Notes on a 69-residue minibinder for a cupin-like protein, one variant at a time

The target is the ChrR Cupin-like domain-containing protein from Rhodococcus jostii; cupins are known for their compact beta-barrel fold. The sequence used here may be just one domain of it.

Target sequence: MPKPEMEFHRTQARWVQPEDAAPGVWEQQLSHDPETGDTSLLQRYDPGTRTTAGVITHEFWEEVLLLEGDLRDITLNRTFTAGMYACRPPGMRHGPYLSTLGCLMFVNTRYPTGA

Starting binder: MLRVDMRDRPYGVAVTVEIEGDEVSVSVRPRDGVNLSDAELAAAKAEIERLAYELLELQLADEAAARRR

Predicted structure:
């Protein structure tokens, strides 16, 4: 089944702590395509949250809009703030991250087709 | 400018942090339905100000590095 047809509504799903994420990382799924694995979600870091020590890569395209707060890429030694946007192709190395005041992000992930 | 809503903080507070240039502004108020003493609000504000100044230091370092490139 493709992603569901969903008009504007309040997000009311509970925040879930992913099993393989650092403490302080929370996610709320907004939409999901079970056939492709494509997902839209909110991701929240609590203040002082640091991702795991390793550099991150994914098998999917990842787009991120930083909605609130701060996110520091420790490798790049740069802090990003609300309004900033990232588009990461599969395999792109990024992070790890630190959020000092906490942050909120909209995240969309999609798997390439025909690869 | 940075804006943060810390709805799940242990202090029961809503927080706005603004950092512009070298200035930090922190506003703290109780969340709806929560009663906090003046001392509790002051403690929350002080902790958040400390975090905000740590973030300001990182942003100033980033700006200095960008000018050297």
């Amino acid at each position: 089944m493709p992603k569901p047809e969903m008009e504007f509504h309040r997000t009311q799903a509970r925040w879930v702590q992913p099993e393989d994420a650092a403490p302080g990382v929370w996610e709320q799924q907004l939409s999901h395509d079970p056939e492709t694995g494509d997902t839209s979600l909110l991701q929240r870091y609590d203040p002082g949250t640091r991702t795991t020590a390793g550099v991150i890569t994914h098998e999917f395209w990842e787009e991120v809009l930083l909605l609130e707060g701060d996110l520091r890429d420790i490798t790049l030694n740069r802090t990003f703030t609300a309004g900033m946007y990232a588009c990461r192709p599969p395999g792109m190395r990024h992070g790890p991250y630190l959020s000092t005041l906490g942050c909120l992000m909209f995240v969309n992930t999609r798997y390439p087709t025909g690869a | 400018m940075l804006r943060v809503d810390m709805r799940d903080r242990p202090y029961g507070v809503a927080v706005t942090v603004e950092i512009e240039g070298d200035e930090v502004s922190v506003s703290v108020r109780p969340r709806d339905g929560v009663n906090l003493s003046d001392a509790e609000l002051a403690a929350a504000k002080a902790e958040i100000e400390r975090l905000a100044y740590e973030l300001l230091e990182l942003q100033l370092a980033d700006e200095a590095a960008a000018r050297r490139r």

The starting design was a small protein with three strands followed by one long helix. The modelling found no trustworthy way to seat it on the target, so at the outset no residue could be credited with a contact. Structures and outcomes here were all computed, not measured: each change in binding reflects how favorably a structure prediction model judged that variant's interface. Each variant was built on the best design so far, which I'll call the template.

1. The first mutation was A to V at position 52, on the binder's helix. A52 had no dependable contact to lose, since the template itself had no reliable placement. Re: A52V on this binder — it was predicted to bind the target more loosely, so the template stayed as it was. V52 had no reliable placement either. V is bulkier than A, but without a trusted pose the contacts can't say why that hurt.

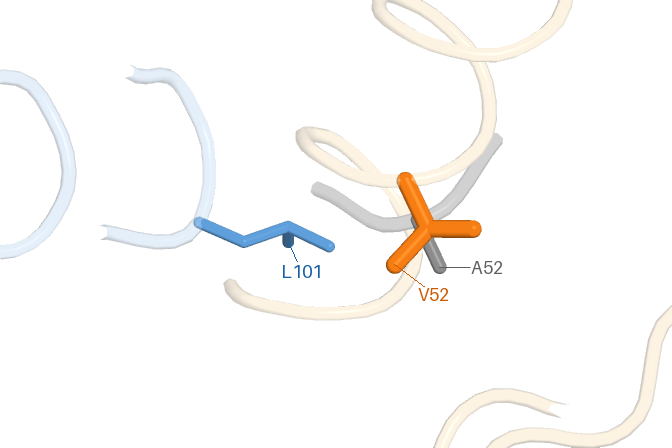
Close-up of A52V, with the old side chain in gray, the new one in orange and target residue L101 in blue. Each close-up shows one of several predicted models, with close polar atoms joined by dashes; a bond that most other predictions lack is treated as absent in the text.

2. The same helix position was then changed from A to L, a larger greasy side chain than V. A52 still had no dependable partner on the target. Tried A52L; binding to the target dropped, per the model, and the template was kept. L52 gained no trustworthy contact. The extra oily bulk may simply not have suited this spot, though that is a guess.

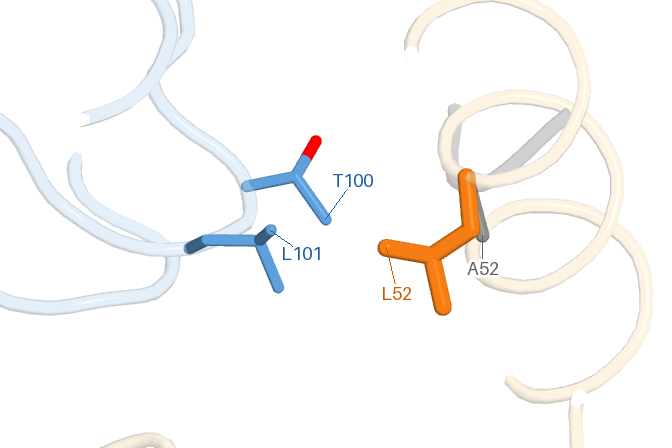
Close-up of A52L, with the old binder laid onto the new pose and target residues T100 and L101 drawn.

3. This variant paired M to V at position 6, on strand 1, with E to D at position 20, on strand 2. Neither old residue had a contact that could be trusted. I'd call M6V with E20D a predicted loser for binding the target, and the template didn't change. The new pair had no reliable placement. Both mutations shorten a side chain while keeping its general character, but nothing here separates their effects.

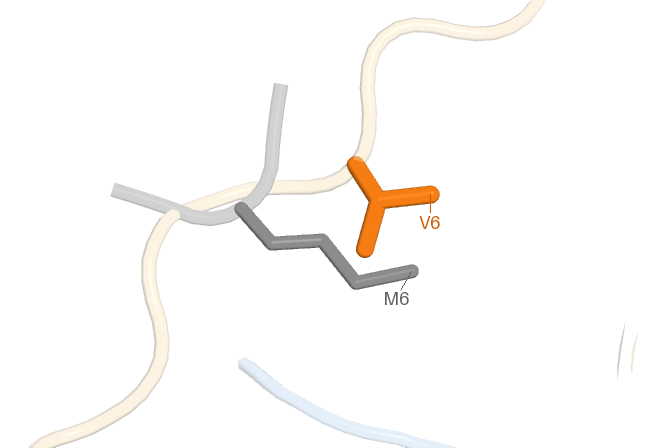
Close-up of M6V, with the old binder laid onto the new pose and no target residue near enough to be drawn.

4. Three mutations came together: L to H at position 2 on strand 1, and E to S at position 54 and D to Y at position 62, both on the helix. None of the old residues had an established role at the interface. Relative to the template, the trio was predicted to weaken the association with the target, and it was dropped. No reliable contacts appeared. The set removed two negative charges and one oily side chain, and any of those losses could have mattered.

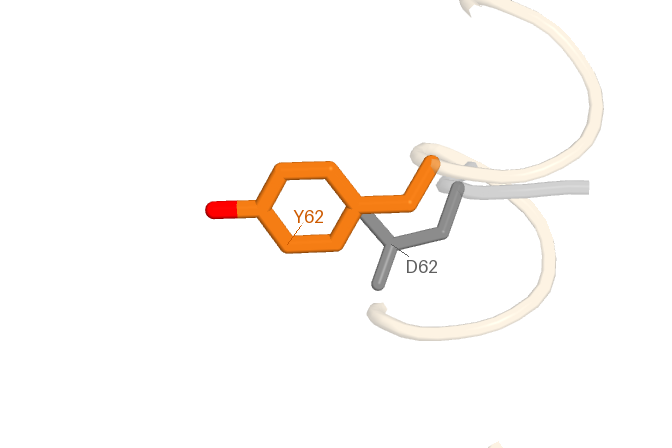
Close-up of D62Y, with the old binder laid onto the new pose and no target residue near enough to be drawn.

5. Next came L to M at position 2 on strand 1, with L to V at position 51 and L to F at position 58 on the helix. All three swaps kept the side chains hydrophobic, and the old ones had no confirmed partners. Once they were made, the binder was predicted to grip the target more loosely than the template did, so the template carried on. The new residues had no dependable contacts, leaving the cause open.

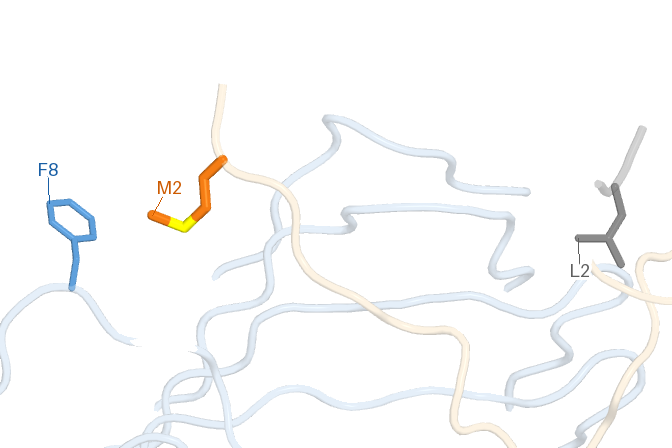
Close-up of L2M, with the old binder laid onto the new pose and target residue F8 drawn.

6. A single mutation followed, D to N at position 62 on the helix. It keeps the side chain's size and polarity but removes its negative charge. D62 had no contact that could be relied on at this stage. Re: D62N on this binder — it was predicted to bind the target more loosely, and D62 was kept. N62 had no reliable placement. The lost charge is the obvious suspect, but no modelled contact backs that up.

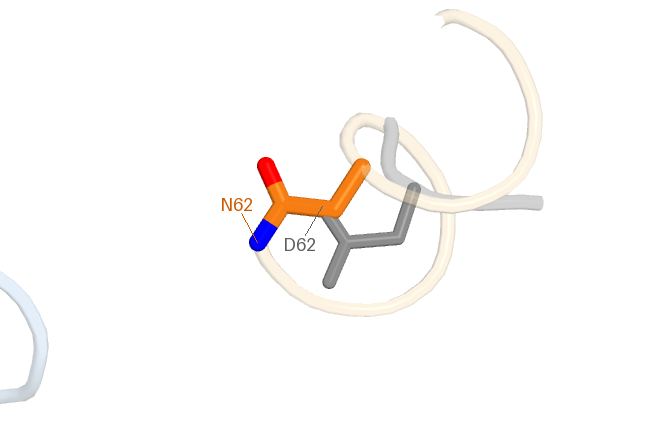
Close-up of D62N, with the old binder laid onto the new pose and no target residue near enough to be drawn.

7. Position 65, near the end of the helix, went from A to R: a tiny neutral side chain replaced by a long, positively charged one. A65 had no dependable contact. Tried A65R; binding to the target rose by a large margin, per the model, and R65 became part of the new template. The binder now had a confident pose, in which R65 packed against the target's N77. It also sat close to R72, a like charge that should not help by itself. The longer reach to N77 probably outweighed that.

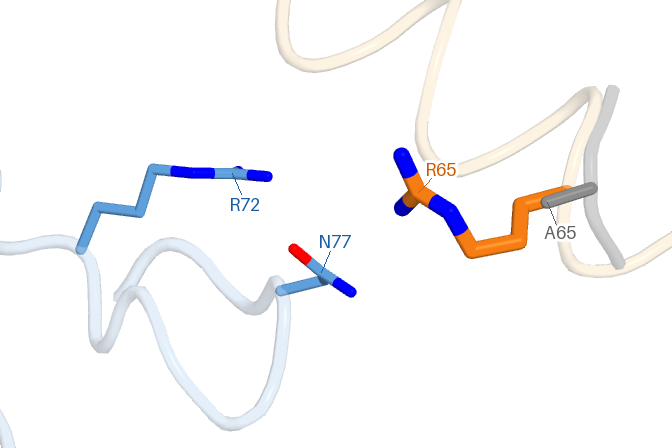
Close-up of A65R, with the old binder laid onto the new pose and target residues R72 and N77 drawn.

8. With a pose to read, M to V at position 6 was tried alone. M6, on strand 1, packed against the target's E68, G69, G102 and C103. I'd call M6V a predicted loser for binding the target, and a heavy one, so M6 stayed in the template. V6 had no reliable placement. V is smaller than M, and in this background it may have filled too little of the space.

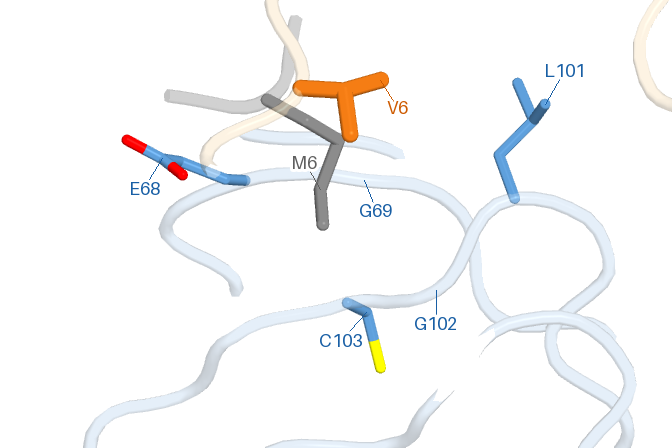
Close-up of M6V, with the variant laid onto the earlier design's pose and target residues E68, G69, L101, G102 and C103 drawn.

9. M to V at position 6 came back, this time with R to A at position 65. M6 still packed on E68, G69, G102 and C103, while R65 packed on N77 close to R72. Relative to the template, the pair was predicted to weaken the association with the target greatly, and neither change was kept. The trusted pose was gone. Both mutations trimmed side chains that had been touching the target, which probably contributed.

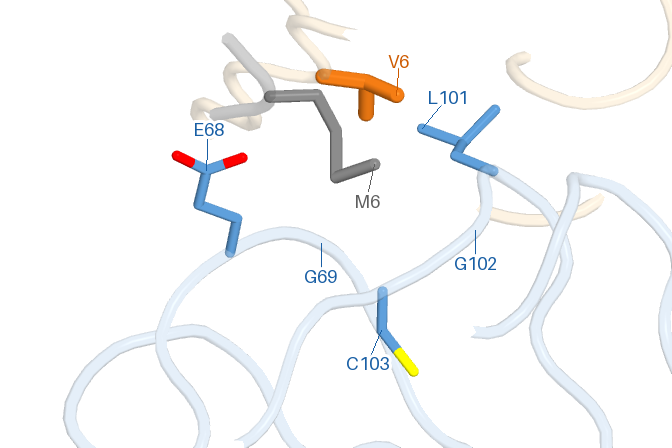
Close-up of M6V, with target residues E68, G69, L101, G102 and C103 drawn.

10. Two arginines became lysines, R9 in the loop after strand 1 and R65 on the helix. R9's side chain hydrogen-bonded to the backbone of the target's L101, and R65 packed on N77. Once both were swapped, the binder was predicted to grip the target far more loosely than the template did, so both arginines stayed. Neither lysine had a dependable contact. Positive charge was preserved, so charge alone was apparently not enough, though the pair doesn't show which arginine mattered more.

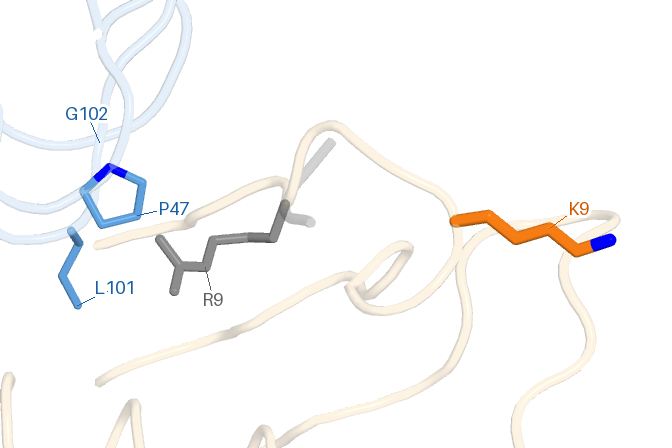
Close-up of R9K, with the variant laid onto the earlier design's pose and target residues P47, L101 and G102 drawn.

11. A to M at position 52 was combined with R to A at position 65, both on the helix. A52 made only slight contact with the target's L101, whereas R65 packed on N77. Re: A52M with R65A on this binder — it was predicted to bind the target far more loosely, and the template held. No reliable placement remained. Losing the long R65 side chain probably hurt, but M52 can't be cleared of blame.

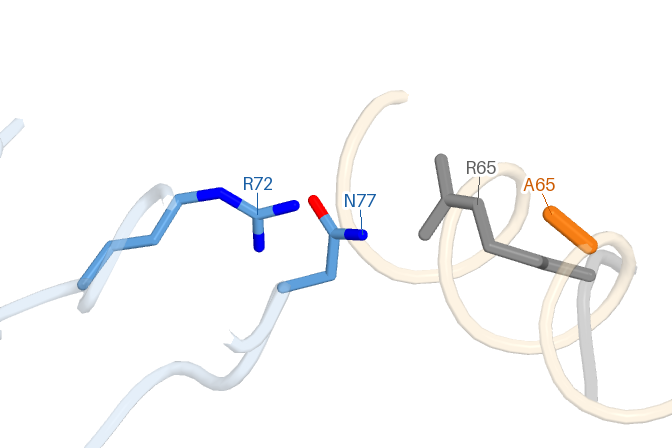
Close-up of R65A, with the variant laid onto the earlier design's pose and target residues R72 and N77 drawn.

12. Three mutations arrived together: D to K at position 5 on strand 1, and I to V at position 48 and Q to H at position 59 on the helix. D5 paired backbone to backbone with the target's G69, I48 made slight contact with L101, and Q59 hydrogen-bonded to T79. Tried all three; binding to the target rose, per the model, and they joined the template. K5 kept its backbone pairing and V48 its slight contact, but H59 lost the bond to T79. Elsewhere, V4 began packing on D70 and L2 let go of T81. K5's positive charge might suit a surface that includes acidic E68 and D70, but the trio was never split.

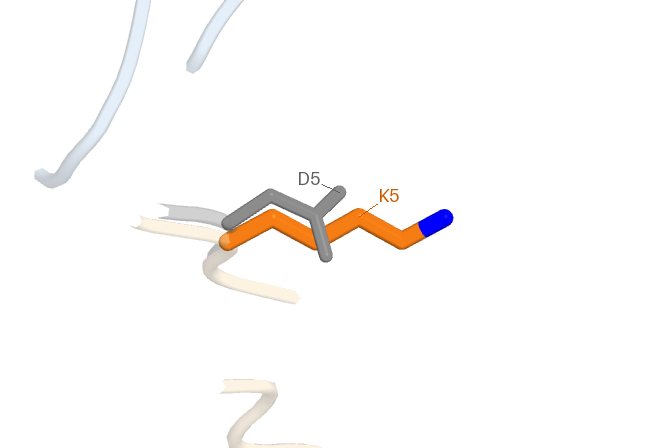
Close-up of D5K, with no target residue near enough to be drawn.

13. On this updated template, M to V at position 6 was paired with E to D at position 47 on the helix. M6 packed on E68, G69, G102 and C103; E47 had no lasting contact with the target. I'd call the pair a predicted loser for binding the target, by a wide margin, and the template was unchanged. Neither new residue had a reliable placement. The smaller V6 may again have left space unfilled, but E47D could have played a part.

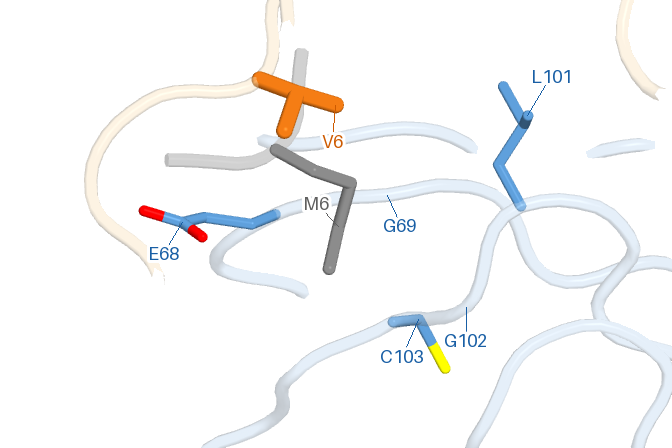
Close-up of M6V, with the variant laid onto the earlier design's pose and target residues E68, G69, L101, G102 and C103 drawn.

14. S to D at position 27, on strand 3, put a negative charge where a small neutral side chain had been. S27 had no lasting contact with the target. Relative to the template, S27D was predicted to weaken the association with the target greatly, so S27 was retained. D27 made no lasting contact either, so the interface doesn't explain the size of the drop.

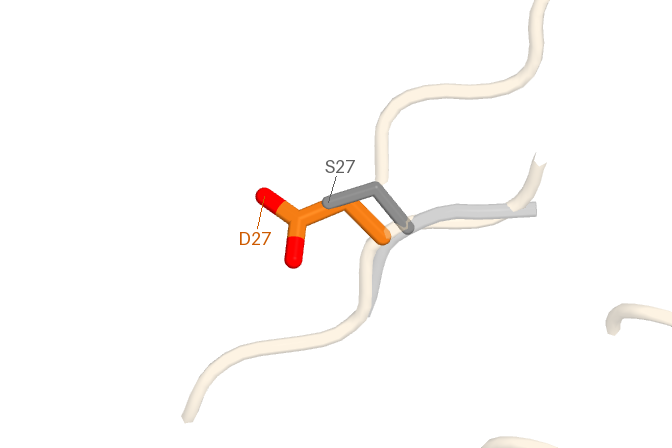
Close-up of S27D, with no target residue near enough to be drawn.

15. This variant joined M to T at position 6 on strand 1 with D to P at position 22, in the loop after strand 2. M6 packed on E68, G69, G102 and C103, while D22 had no lasting contact. Once both were made, the binder was predicted to grip the target far more loosely than the template did, and they were discarded. The confident pose disappeared. T is smaller and more polar than M, a likely handicap, though P22 may have disturbed the loop.

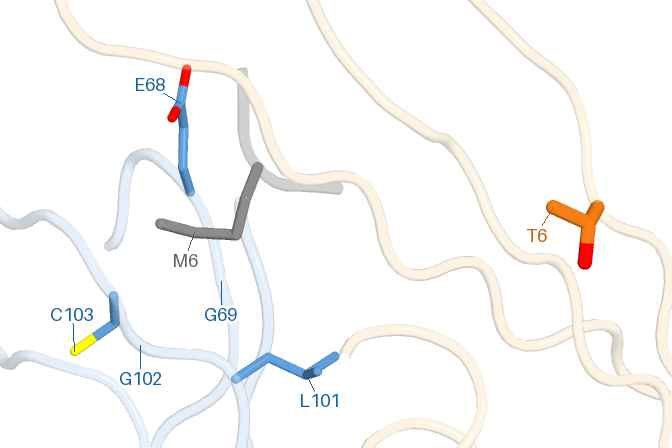
Close-up of M6T, with the variant laid onto the earlier design's pose and target residues E68, G69, L101, G102 and C103 drawn.

16. Here K went to R at position 5 and M to N at position 6, both on strand 1, with L to D at position 58 on the helix. K5 paired with G69 through its backbone, M6 packed on E68, G69, G102 and C103, and L58 packed on R72. Re: this trio on the binder — it was predicted to bind the target far more loosely, and the template stood. Yet R5 kept its pairing, N6 hydrogen-bonded to the backbone of L101 and G102, and D58 formed a salt bridge with R72. L55 also packed on D70, and D62 bonded to the backbone of T79. Swapping two oily side chains for polar ones may have cost more than those bonds returned.

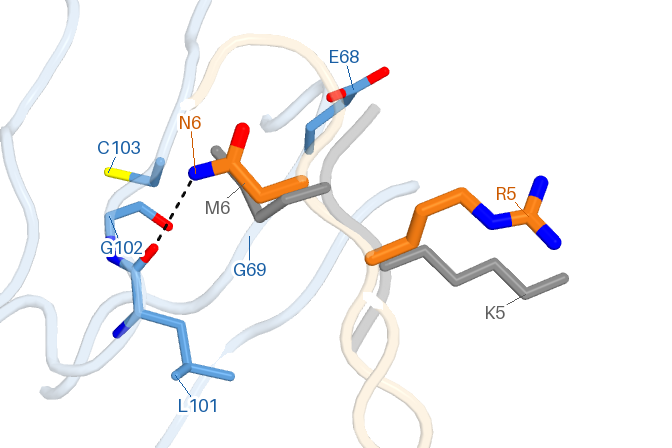
Close-up of M6N and K5R, with target residues E68, G69, L101, G102 and C103 drawn.

17. Three helix positions changed: L to N at 51, L to T at 58 and D to E at 62. L51 packed on the target's T100 and L101, L58 packed on R72, and D62 formed a salt bridge with R72. Tried the set; binding to the target dropped sharply, per the model, and the template remained in place. N51 bonded to the backbone of T100, T58 made only faint contact with R72 and T79, and E62 turned to N77, R78 and T79, bonding to T79. The R72 salt bridge was lost, as was R65's packing on N77. Less oily contact and a lost charge pairing probably outweighed the new bonds.

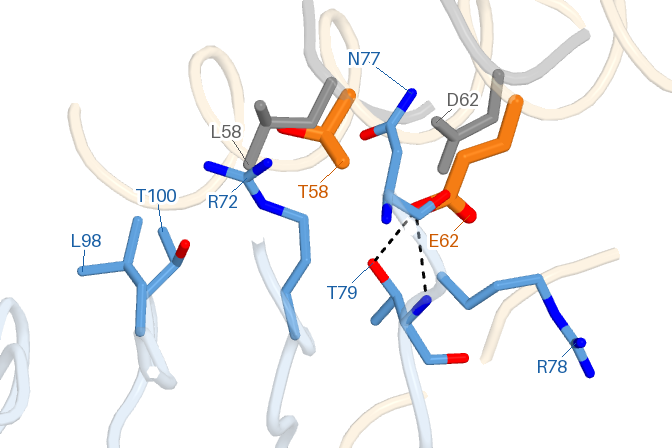
Close-up of D62E and L58T, with target residues R72, N77, R78, T79, L98 and T100 drawn.

18. The last variant put M to V at position 6 on strand 1 together with P to K at position 10 in the following loop. M6 packed on E68, G69, G102 and C103, and P10 packed on the target's P47. I'd call the pair a predicted winner for binding the target, and both mutations went into the template. V6 packed on E68, G69 and L101. K10 made no lasting contact, but its neighbor R9 began packing on R44. Since M6V alone had failed in an earlier background, its partner or the updated template may have made V6 workable; the contacts don't settle which.

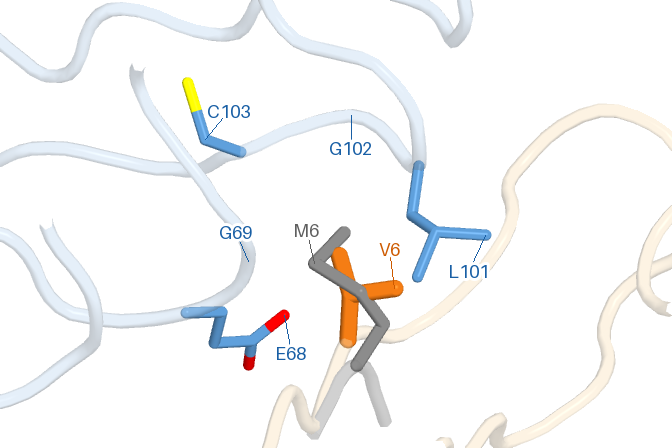
Close-up of M6V, with target residues E68, G69, L101, G102 and C103 drawn.

That variant finished as the overall best, with a confident modelled interface and predicted binding far better than the starting design's. It carried D5K, M6V, P10K, I48V, Q59H and A65R.

Final binder: MLRVKVRDRKYGVAVTVEIEGDEVSVSVRPRDGVNLSDAELAAAKAEVERLAYELLELHLADEARARRR

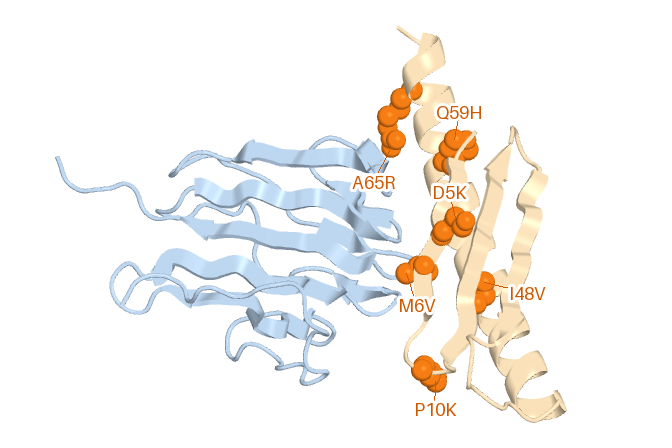
The whole final complex, with the target in pale blue, the binder in pale orange and the side chains that differ from the start as orange spheres.

So what does this target want from a binder? The predictions favor a strand and a helix working together. On strand 1, V4 and V6 supply compact hydrophobic contact around the target's G69 and L101, K5 pairs with G69 through its backbone, and R7 forms a salt bridge with E68. Position 6 needs an oily side chain: the polar T and N both came with large predicted losses, though always in company. V there is conditional, having succeeded only alongside P10K.

On the helix, L51, L55 and L58 offer hydrophobic contact to L101, T100 and R72 in turn. Every replacement tried at 51 or 58 was predicted to do worse, but always within a group. Position 62 favors D, whose negative charge pairs with R72; N, Y and E all fell short, and only N was tested alone. Position 65 favors a long R that reaches N77. Its arrival brought the largest clear gain, and variants without it did much worse, even with K, though each of those carried a second change.

As for what to avoid, the predictions disfavor polar swaps at the oily positions, bulkier residues at A52, and a negative charge at position 27, even though S27 never touched the target. R9 also looks worth keeping, although its only test was shared with R65. Finally, added bonds did not guarantee a better prediction: two variants gained them and still fell far behind.